Client: The target is a carrier domain-containing protein from Xanthomonadales, possibly just one domain of it. Which site does my nanobody cover?

Target: MPPRLSTLHKNWIACMESMEHRVREFISTTFPVDAGEELATHQNLLDAGVVDSIGVLTIVTWIEETFEVTVDDEDVLPENLGSIAGIMAYVERKQQEAGHAC

Starting nanobody: EVQLLESGGGEVQPGGSLRLSCAASGFTLSRGPMSWYRQAPGKQREWVSTIFPNGETDYAESVKGRFTISRDNAKNTLYLQMSSLRAEDTAVYYCAAYFPADEDGSSRMYWGQGTLVTVKP

In silico complex, binder last:
């Protein structure tokens, strides 16, 4: 039986699910993802051939516009931006620094 | 491998204080919600407190003002500072980590082994 979660915890879950949906939708509509392909959240997007090095800059621009954060040049790395999970974690960290994280 | 290890439980007089610790390994505890739960004998496990990645905290009404959840990110450790303890706080206290659902469709809650807090009558 799953444990009871507080209202604030449920709100956090919904916020993170919304962020994942937005990131996934952006990747799927912007880059060549095969029809019906489901990208795993931890899948390396560069290794899979979905995103190239120019595509990483497109992701950076989208992150800055969508989440109102600044992506520092030294943060443009595969461990930050090379997977859906990495992008989500990076965005959450930058939003924490700006005071409006989930 | 995700592991959570609680410590700091023991016997204490009513009105006393204890600090519980939960050492996390296999993940960075500040990246997801971290919680304390407790289970008294013969009762259902109940939520006590949660700290979120952004640092926000939440508490069950029964512990507000007496318990403080915190974390030390450098040590990857969660804390529960308990004060003004009452007999009703006697329970096994569990550290819990929430992992959101992935493509397999299941969210997960990882639990420690528990640490016993006994408030003497």
């Amino acid at each position: 039986m799953p444990p009871r979660l507080s209202t604030l915890h449920k709100n956090w879950i919904a916020c993170m699910e919304s962020m994942e949906h937005r990131v996934r939708e952006f990747i799927s509509t912007t880059f060549p993802v095969d029809a019906g392909e489901e990208l795993a959240t931890h899948q390396n997007l560069l290794d899979a051939g979905v995103v190239d090095s120019i595509g990483v800059l497109t992701i950076v621009t989208w992150i800055e516009e969508t989440f109102e954060v600044t992506v520092d040049d030294e943060d443009v790395l595969p461990e930050n931006l090379g997977s859906i999970a990495g992008i989500m974690a990076y965005v959450e960290r930058k939003q924490q620094e700006a005071g409006h994280a989930c | 491998e995700v592991q959570l290890l609680e410590s700091g439980g023991g016997e204490v007089q009513p009105g006393g204080s204890l600090r519980l610790s939960c050492a996390a390994s296999g993940f960075t505890l500040s990246r997801g919600p971290m919680s304390w739960y407790r289970q008294a004998p013969g009762k259902q496990r109940e939520w006590v407190s949660t700290i979120f990645p952004n640092g926000e905290t939440d508490y069950a009404e029964s512990v507000k003002g007496r318990f403080t959840i915190s974390r030390d990110n450098a040590k990857n450790t969660l804390y529960l500072q308990m004060s003004s303890l009452r007999a009703e706080d006697t329970a096994v206290y569990y550290c819990a980590a929430y992992f959101p659902a992935d493509e397999d469709g299941s969210s997960r809650m990882y639990w420690g082994q528990g640490t016993l807090v006994t408030v003497k009558p």

Consultant: It covers a helical patch around target Leu8, His9 and Trp12, plus nearby loops. Binder Pro33, Phe52 and Tyr98 meet the helix, while framework residues meet target Pro3, Arg4 and Ser6. Numbering is sequential along each chain, not an antibody scheme. All structures and binding effects here are computed, and only experiments could confirm them.

Client: What does the first trial, p.Ala101Tyr in CDR3, do?

Consultant: It gives a better predicted binder and becomes the parent sequence, the baseline for comparison. Alanine only grazes target Glu20, whereas tyrosine rests against Glu20 and Met88. That added surface probably outweighs two apparent costs: binder Asn54 loses its hydrogen bond to the target Cys102 backbone, and binder Arg31 approaches the similarly charged target Arg93.

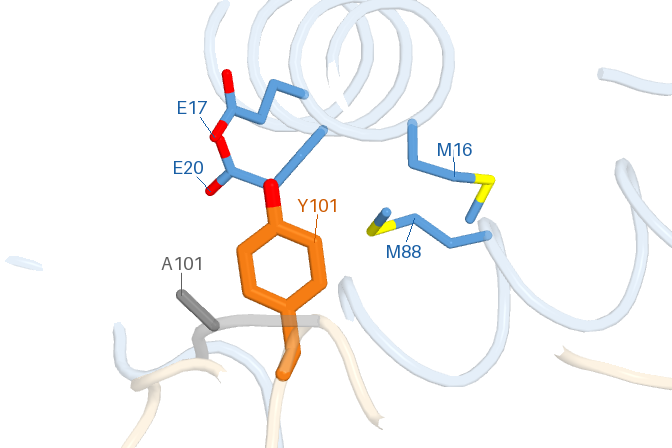
The p.Ala101Tyr substitution near target Glu20 and Met88, with the old binder overlaid on the new pose (old side chain gray, new orange, target blue). Only one of the repeated predictions is pictured each time, with dashes for its possible hydrogen bonds; the text goes by what most predictions agree on, which may be fewer bonds.

Client: And p.Phe52Ile in CDR2?

Consultant: This is predicted to be beneficial and is carried forward. Isoleucine keeps phenylalanine's contacts with target Leu8 and Trp12 but leaves His9. Binder Glu56 now reaches Leu8, while binder Asp58 loses its hydrogen bond to target Ser6. A smaller hydrophobic group may seat the loop better.

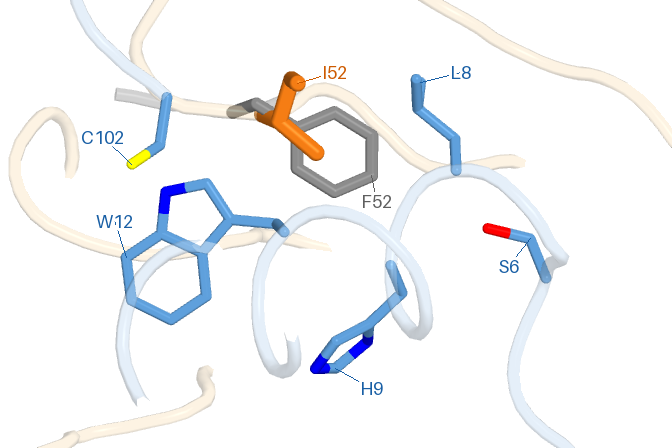
The p.Phe52Ile substitution beside target Leu8, His9 and Trp12.

Client: How does p.Ile52Leu compare?

Consultant: It is a poorer predicted binder, so isoleucine stays. Both isomers touch target Leu8 and Trp12, so the contacts don't explain the difference. Branching nearer the backbone may simply fit better.

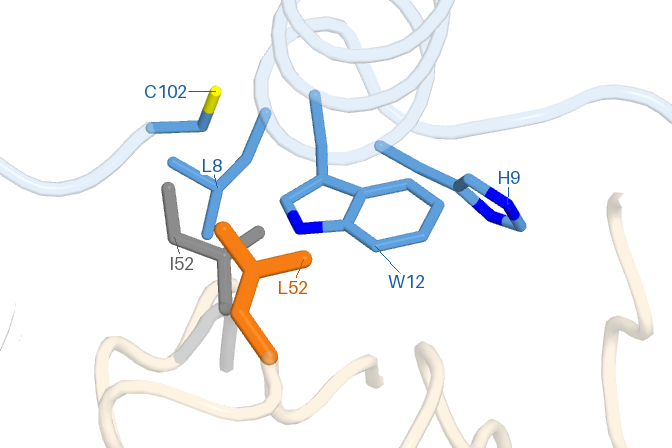
The p.Ile52Leu substitution beside target Leu8, His9 and Trp12.

Client: What about p.Thr57Ile?

Consultant: It is predicted to be neutral and is not kept. Either side chain only skims target Leu8 from this CDR2 position, so extra hydrophobic surface probably finds little to cover.

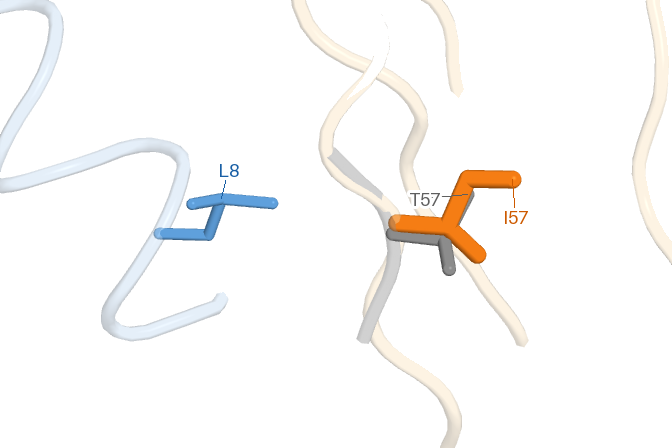
The p.Thr57Ile substitution with target Leu8.

Client: And p.Pro33Tyr in CDR1?

Consultant: That is predicted to be severely damaging, and proline stays. Proline nestles against target His9 and Trp12, but with tyrosine the complex cannot be modelled reliably. The large ring plausibly lacks room.

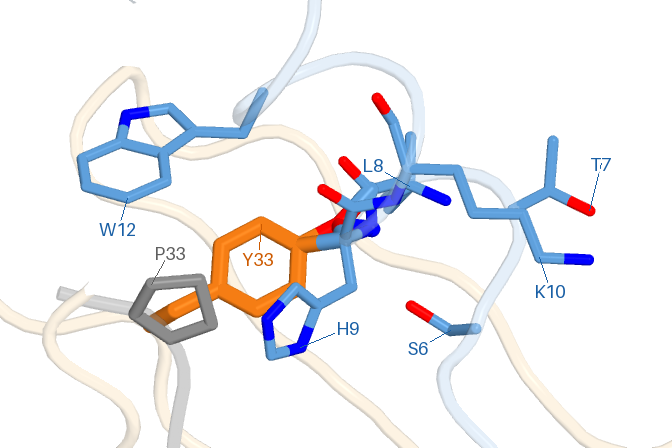
The p.Pro33Tyr substitution near target Leu8, His9 and Trp12.

Client: What happens with p.Asp58Glu in CDR2?

Consultant: It is predicted to be neutral, leaving the parent sequence unchanged. Aspartate touches target Leu8. The longer glutamate does too, adding hydrogen bonds to target Ser6 and the backbone of Thr7 and Leu8. Those bonds may only repay the cost of shedding water and ordering a flexible side chain.

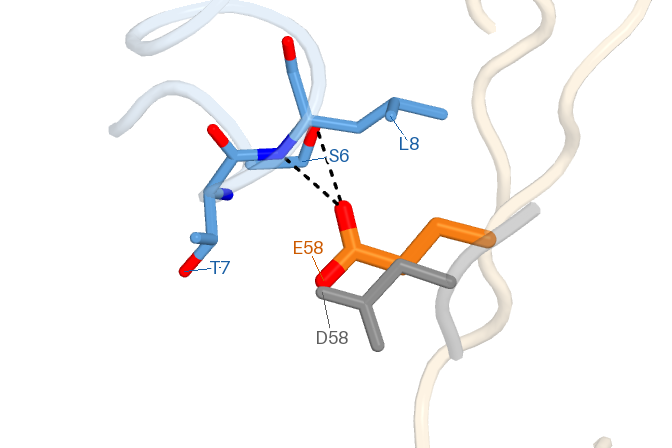
The p.Asp58Glu substitution with target Ser6, Thr7 and Leu8.

Client: And p.Asp58Tyr at the same position?

Consultant: The result is a far poorer predicted binder, so aspartate remains. No trustworthy pose emerges to compare with aspartate's contact on target Leu8. Since glutamate is accommodated, rigid aromatic bulk or the lost negative charge could be responsible.

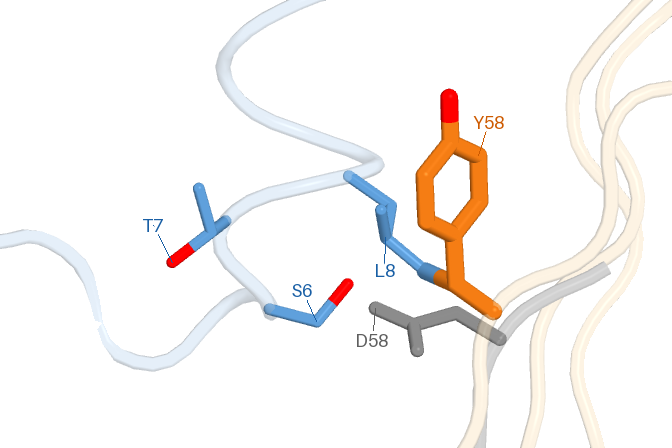
The p.Asp58Tyr substitution with target Ser6, Thr7 and Leu8.

Client: How does p.Glu103Asn in CDR3 fare?

Consultant: It is predicted to be tolerated, without gain, and is not adopted. Both residues merely brush target His42, suggesting that the charge matters little here.

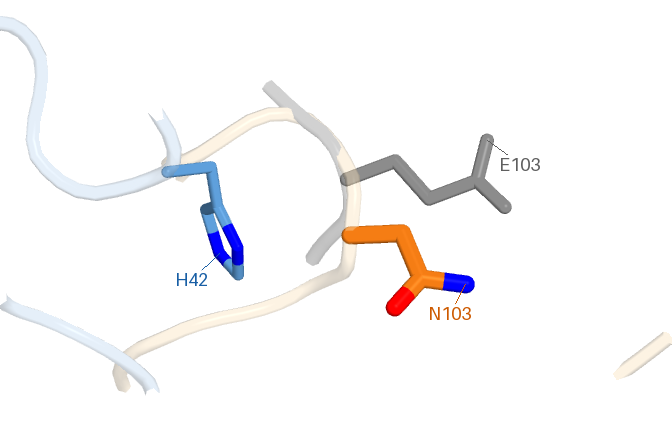
The p.Glu103Asn substitution near target His42.

Client: What of p.Pro53Met in CDR2?

Consultant: This substitution is predicted to be deleterious and is dropped. Methionine retains proline's contact with target Trp12 and its backbone hydrogen bond to target Gln96, and also reaches Glu92. The contacts don't account for the decline, but proline's ring may help hold the loop in shape.

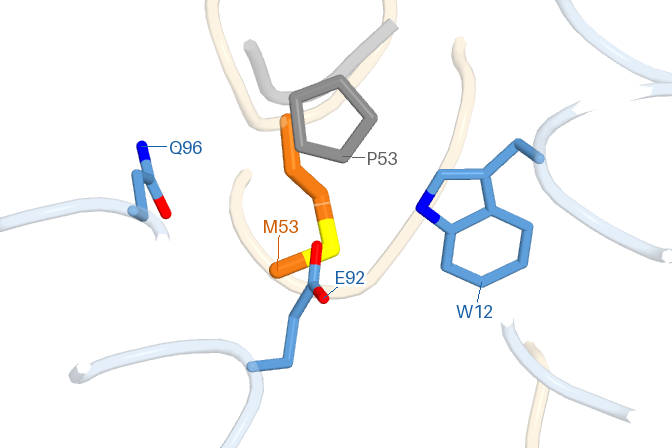
The p.Pro53Met substitution among target Trp12, Glu92 and Gln96.

Client: And p.Asp102Glu in CDR3?

Consultant: The predicted effect is neutral, so aspartate stays. Its backbone hydrogen bond to target His42 gives way to a glancing contact. Meanwhile, binder Asn54 touches target Cys102 and bonds to its backbone, and binder Asp58 meets target Ser6. The loss and gains may cancel.

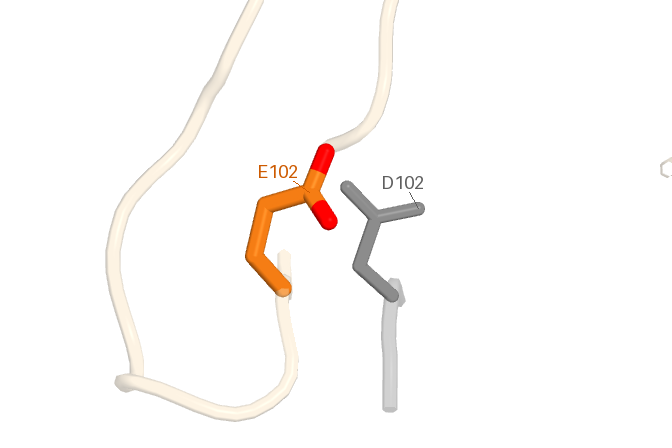
The p.Asp102Glu substitution, with no target residue close enough to draw.

Client: What does p.Met109His do?

Consultant: It is predicted to be neutral and is not retained. Either CDR3 side chain lies against target Pro3, which apparently accepts a ring or a flexible chain. Binder Tyr101 trades contact with target Thr41 for a backbone hydrogen bond to His42.

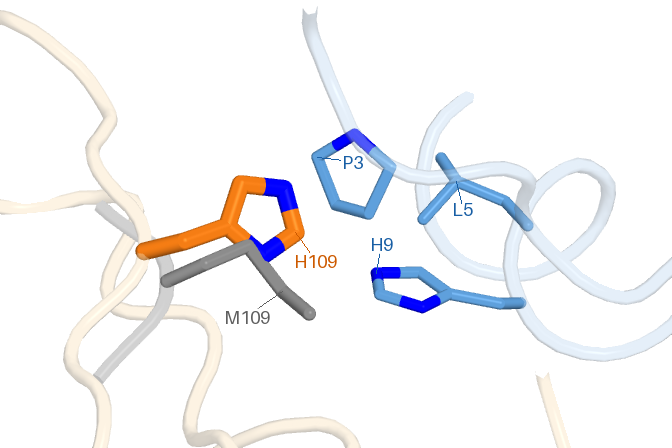
The p.Met109His substitution near target Pro3, Leu5 and His9.

Client: How about p.Ser35Lys in CDR1?

Consultant: This trial yields a much poorer predicted binder, and serine remains. Serine scarcely reaches target His9, and the lysine variant has no dependable pose. A long, charged side chain may be hard to bury there.

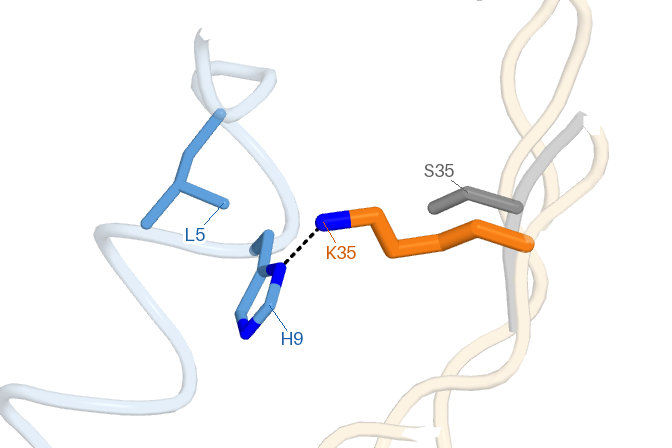
The p.Ser35Lys substitution near target Leu5 and His9.

Client: And p.Pro100Leu in CDR3?

Consultant: It is predicted to be advantageous and joins the parent sequence. Proline touches only target Trp12, while leucine extends along the helix to Met16 and Glu17 as well. Binder Tyr101 also gains a backbone hydrogen bond to target His42. Covering the nonpolar tryptophan and methionine surface likely helps.

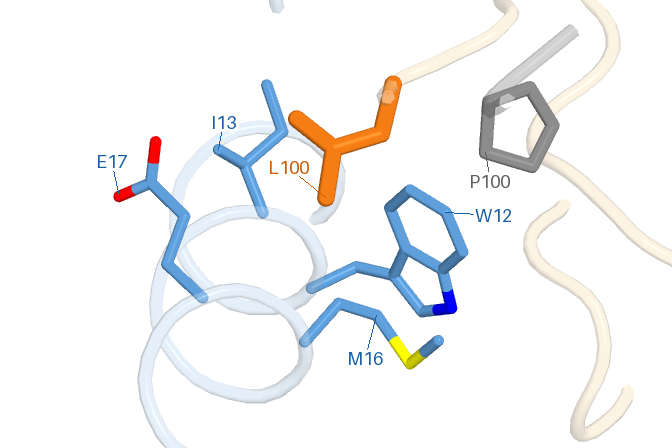
The p.Pro100Leu substitution against target Trp12, Ile13, Met16 and Glu17.

Client: What about the same exchange in CDR2, p.Pro53Leu?

Consultant: There it is predicted to be deleterious, so proline stays. Leucine leaves target Trp12 for Glu92 and Gln96, and binder Arg31 moves clear of target Arg93. Methionine keeps the Trp12 contact yet also fares worse, so losing proline's rigidity is a plausible shared cause.

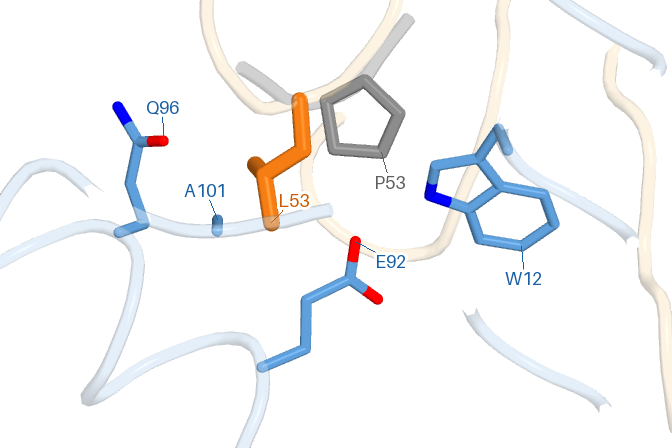
The p.Pro53Leu substitution among target Trp12, Glu92 and Gln96.

Client: And p.Gly105Ile in CDR3?

Consultant: That makes a poorer predicted binder and is set aside. Glycine grazes target His42, isoleucine finds no consistent partner, and binder Leu100 loses target Glu17. Glycine may permit a loop shape that a branched residue resists.

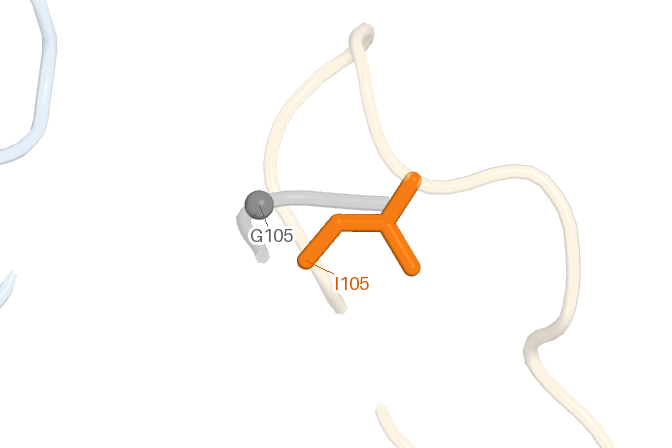
The p.Gly105Ile substitution, with the old binder overlaid on the new pose and no target residue close enough to draw.

Client: What comes of p.Tyr101Asn?

Consultant: It is predicted to be damaging, and tyrosine stays. Asparagine preserves the contact with target Thr41 and the backbone bond to His42, but loses Glu20 and Met88. Binder Leu100 also loses target Glu17. The small amide seems unable to span the patch.

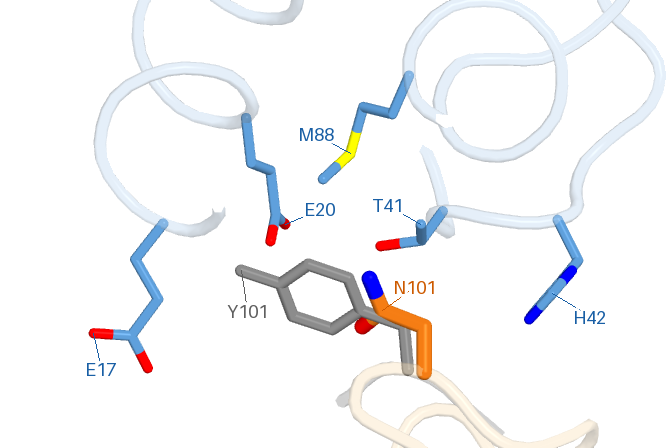
The p.Tyr101Asn substitution with target Glu20, Thr41, His42 and Met88.

Client: And p.Tyr101Leu?

Consultant: This too is a poorer predicted binder and is not kept. Leucine holds target Thr41, Met88 and the backbone bond to His42, but misses Glu20. Alanine, asparagine and leucine all lack firm contact there, suggesting that tyrosine's reach matters beyond hydrophobicity alone.

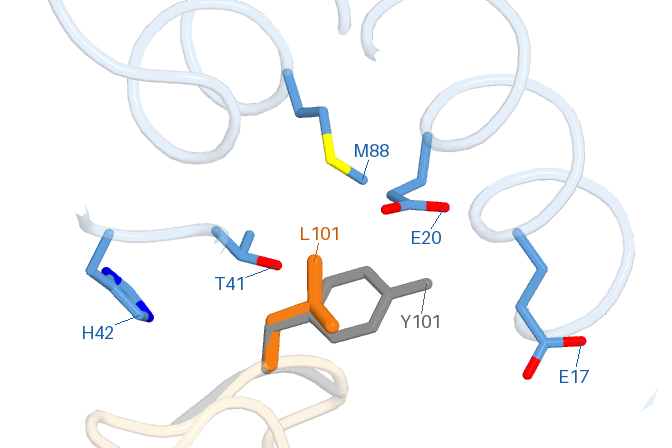
The p.Tyr101Leu substitution with target Glu20, Thr41, His42 and Met88.

Client: What does p.Pro33Tyr do now that the parent sequence carries Leu100?

Consultant: Again it is predicted to be strongly deleterious, and proline remains. Its fit against target His9 and Trp12 gives way to an uncertain pose, so the CDR3 change apparently makes no room for tyrosine.

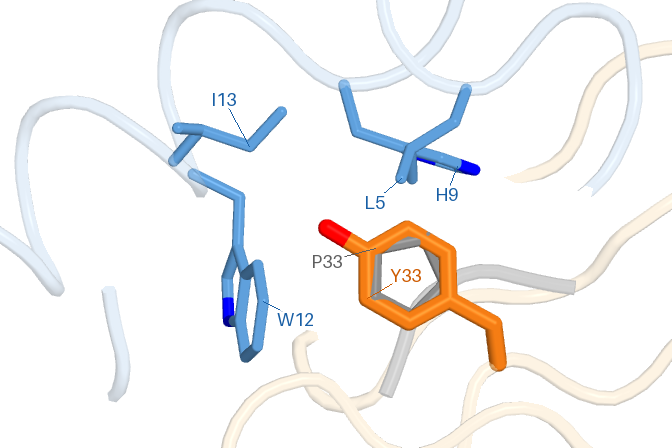
The p.Pro33Tyr substitution near target His9, Trp12 and Ile13.

Client: Which design ranks highest overall?

Consultant: The one carrying p.Phe52Ile + p.Pro100Leu + p.Ala101Tyr. It is a far better predicted binder than the start, with a confidently modelled interface.

Its sequence: EVQLLESGGGEVQPGGSLRLSCAASGFTLSRGPMSWYRQAPGKQREWVSTIIPNGETDYAESVKGRFTISRDNAKNTLYLQMSSLRAEDTAVYYCAAYFLYDEDGSSRMYWGQGTLVTVKP

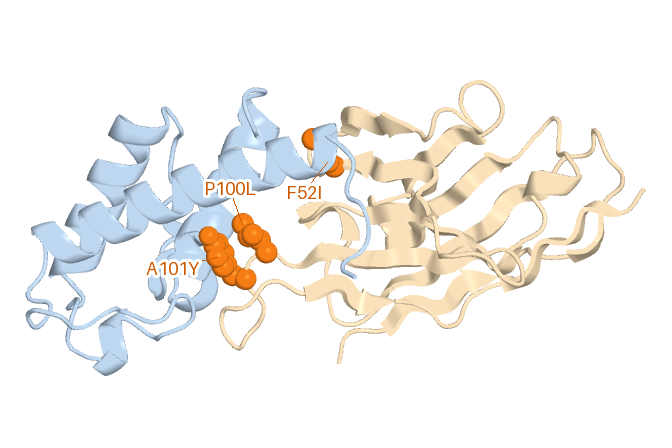
The whole final complex, target pale blue and binder pale orange, with side chains that differ from the start as orange spheres.

Client: So what does this target want from a binder?

Consultant: The predictions favor snug, largely nonpolar cover around target Trp12, supplied by binder Pro33, Ile52, Pro53, Tyr98 and Leu100. They prefer isoleucine at binder position 52, leucine's reach at 100, and tyrosine at 101 spanning target Glu20, Thr41 and Met88. Framework Tyr37, Trp47 and Trp111 meet the target's N-terminal loop, though no trial tests them.

They disfavor tyrosine at binder positions 33 and 58, lysine at 35, and longer hydrophobic side chains in place of Pro53 or Gly105. Either acidic residue suits 58, and the substitutions at 57, 102, 103 and 109 change little. Extra contacts or hydrogen bonds alone do not ensure better predicted binding.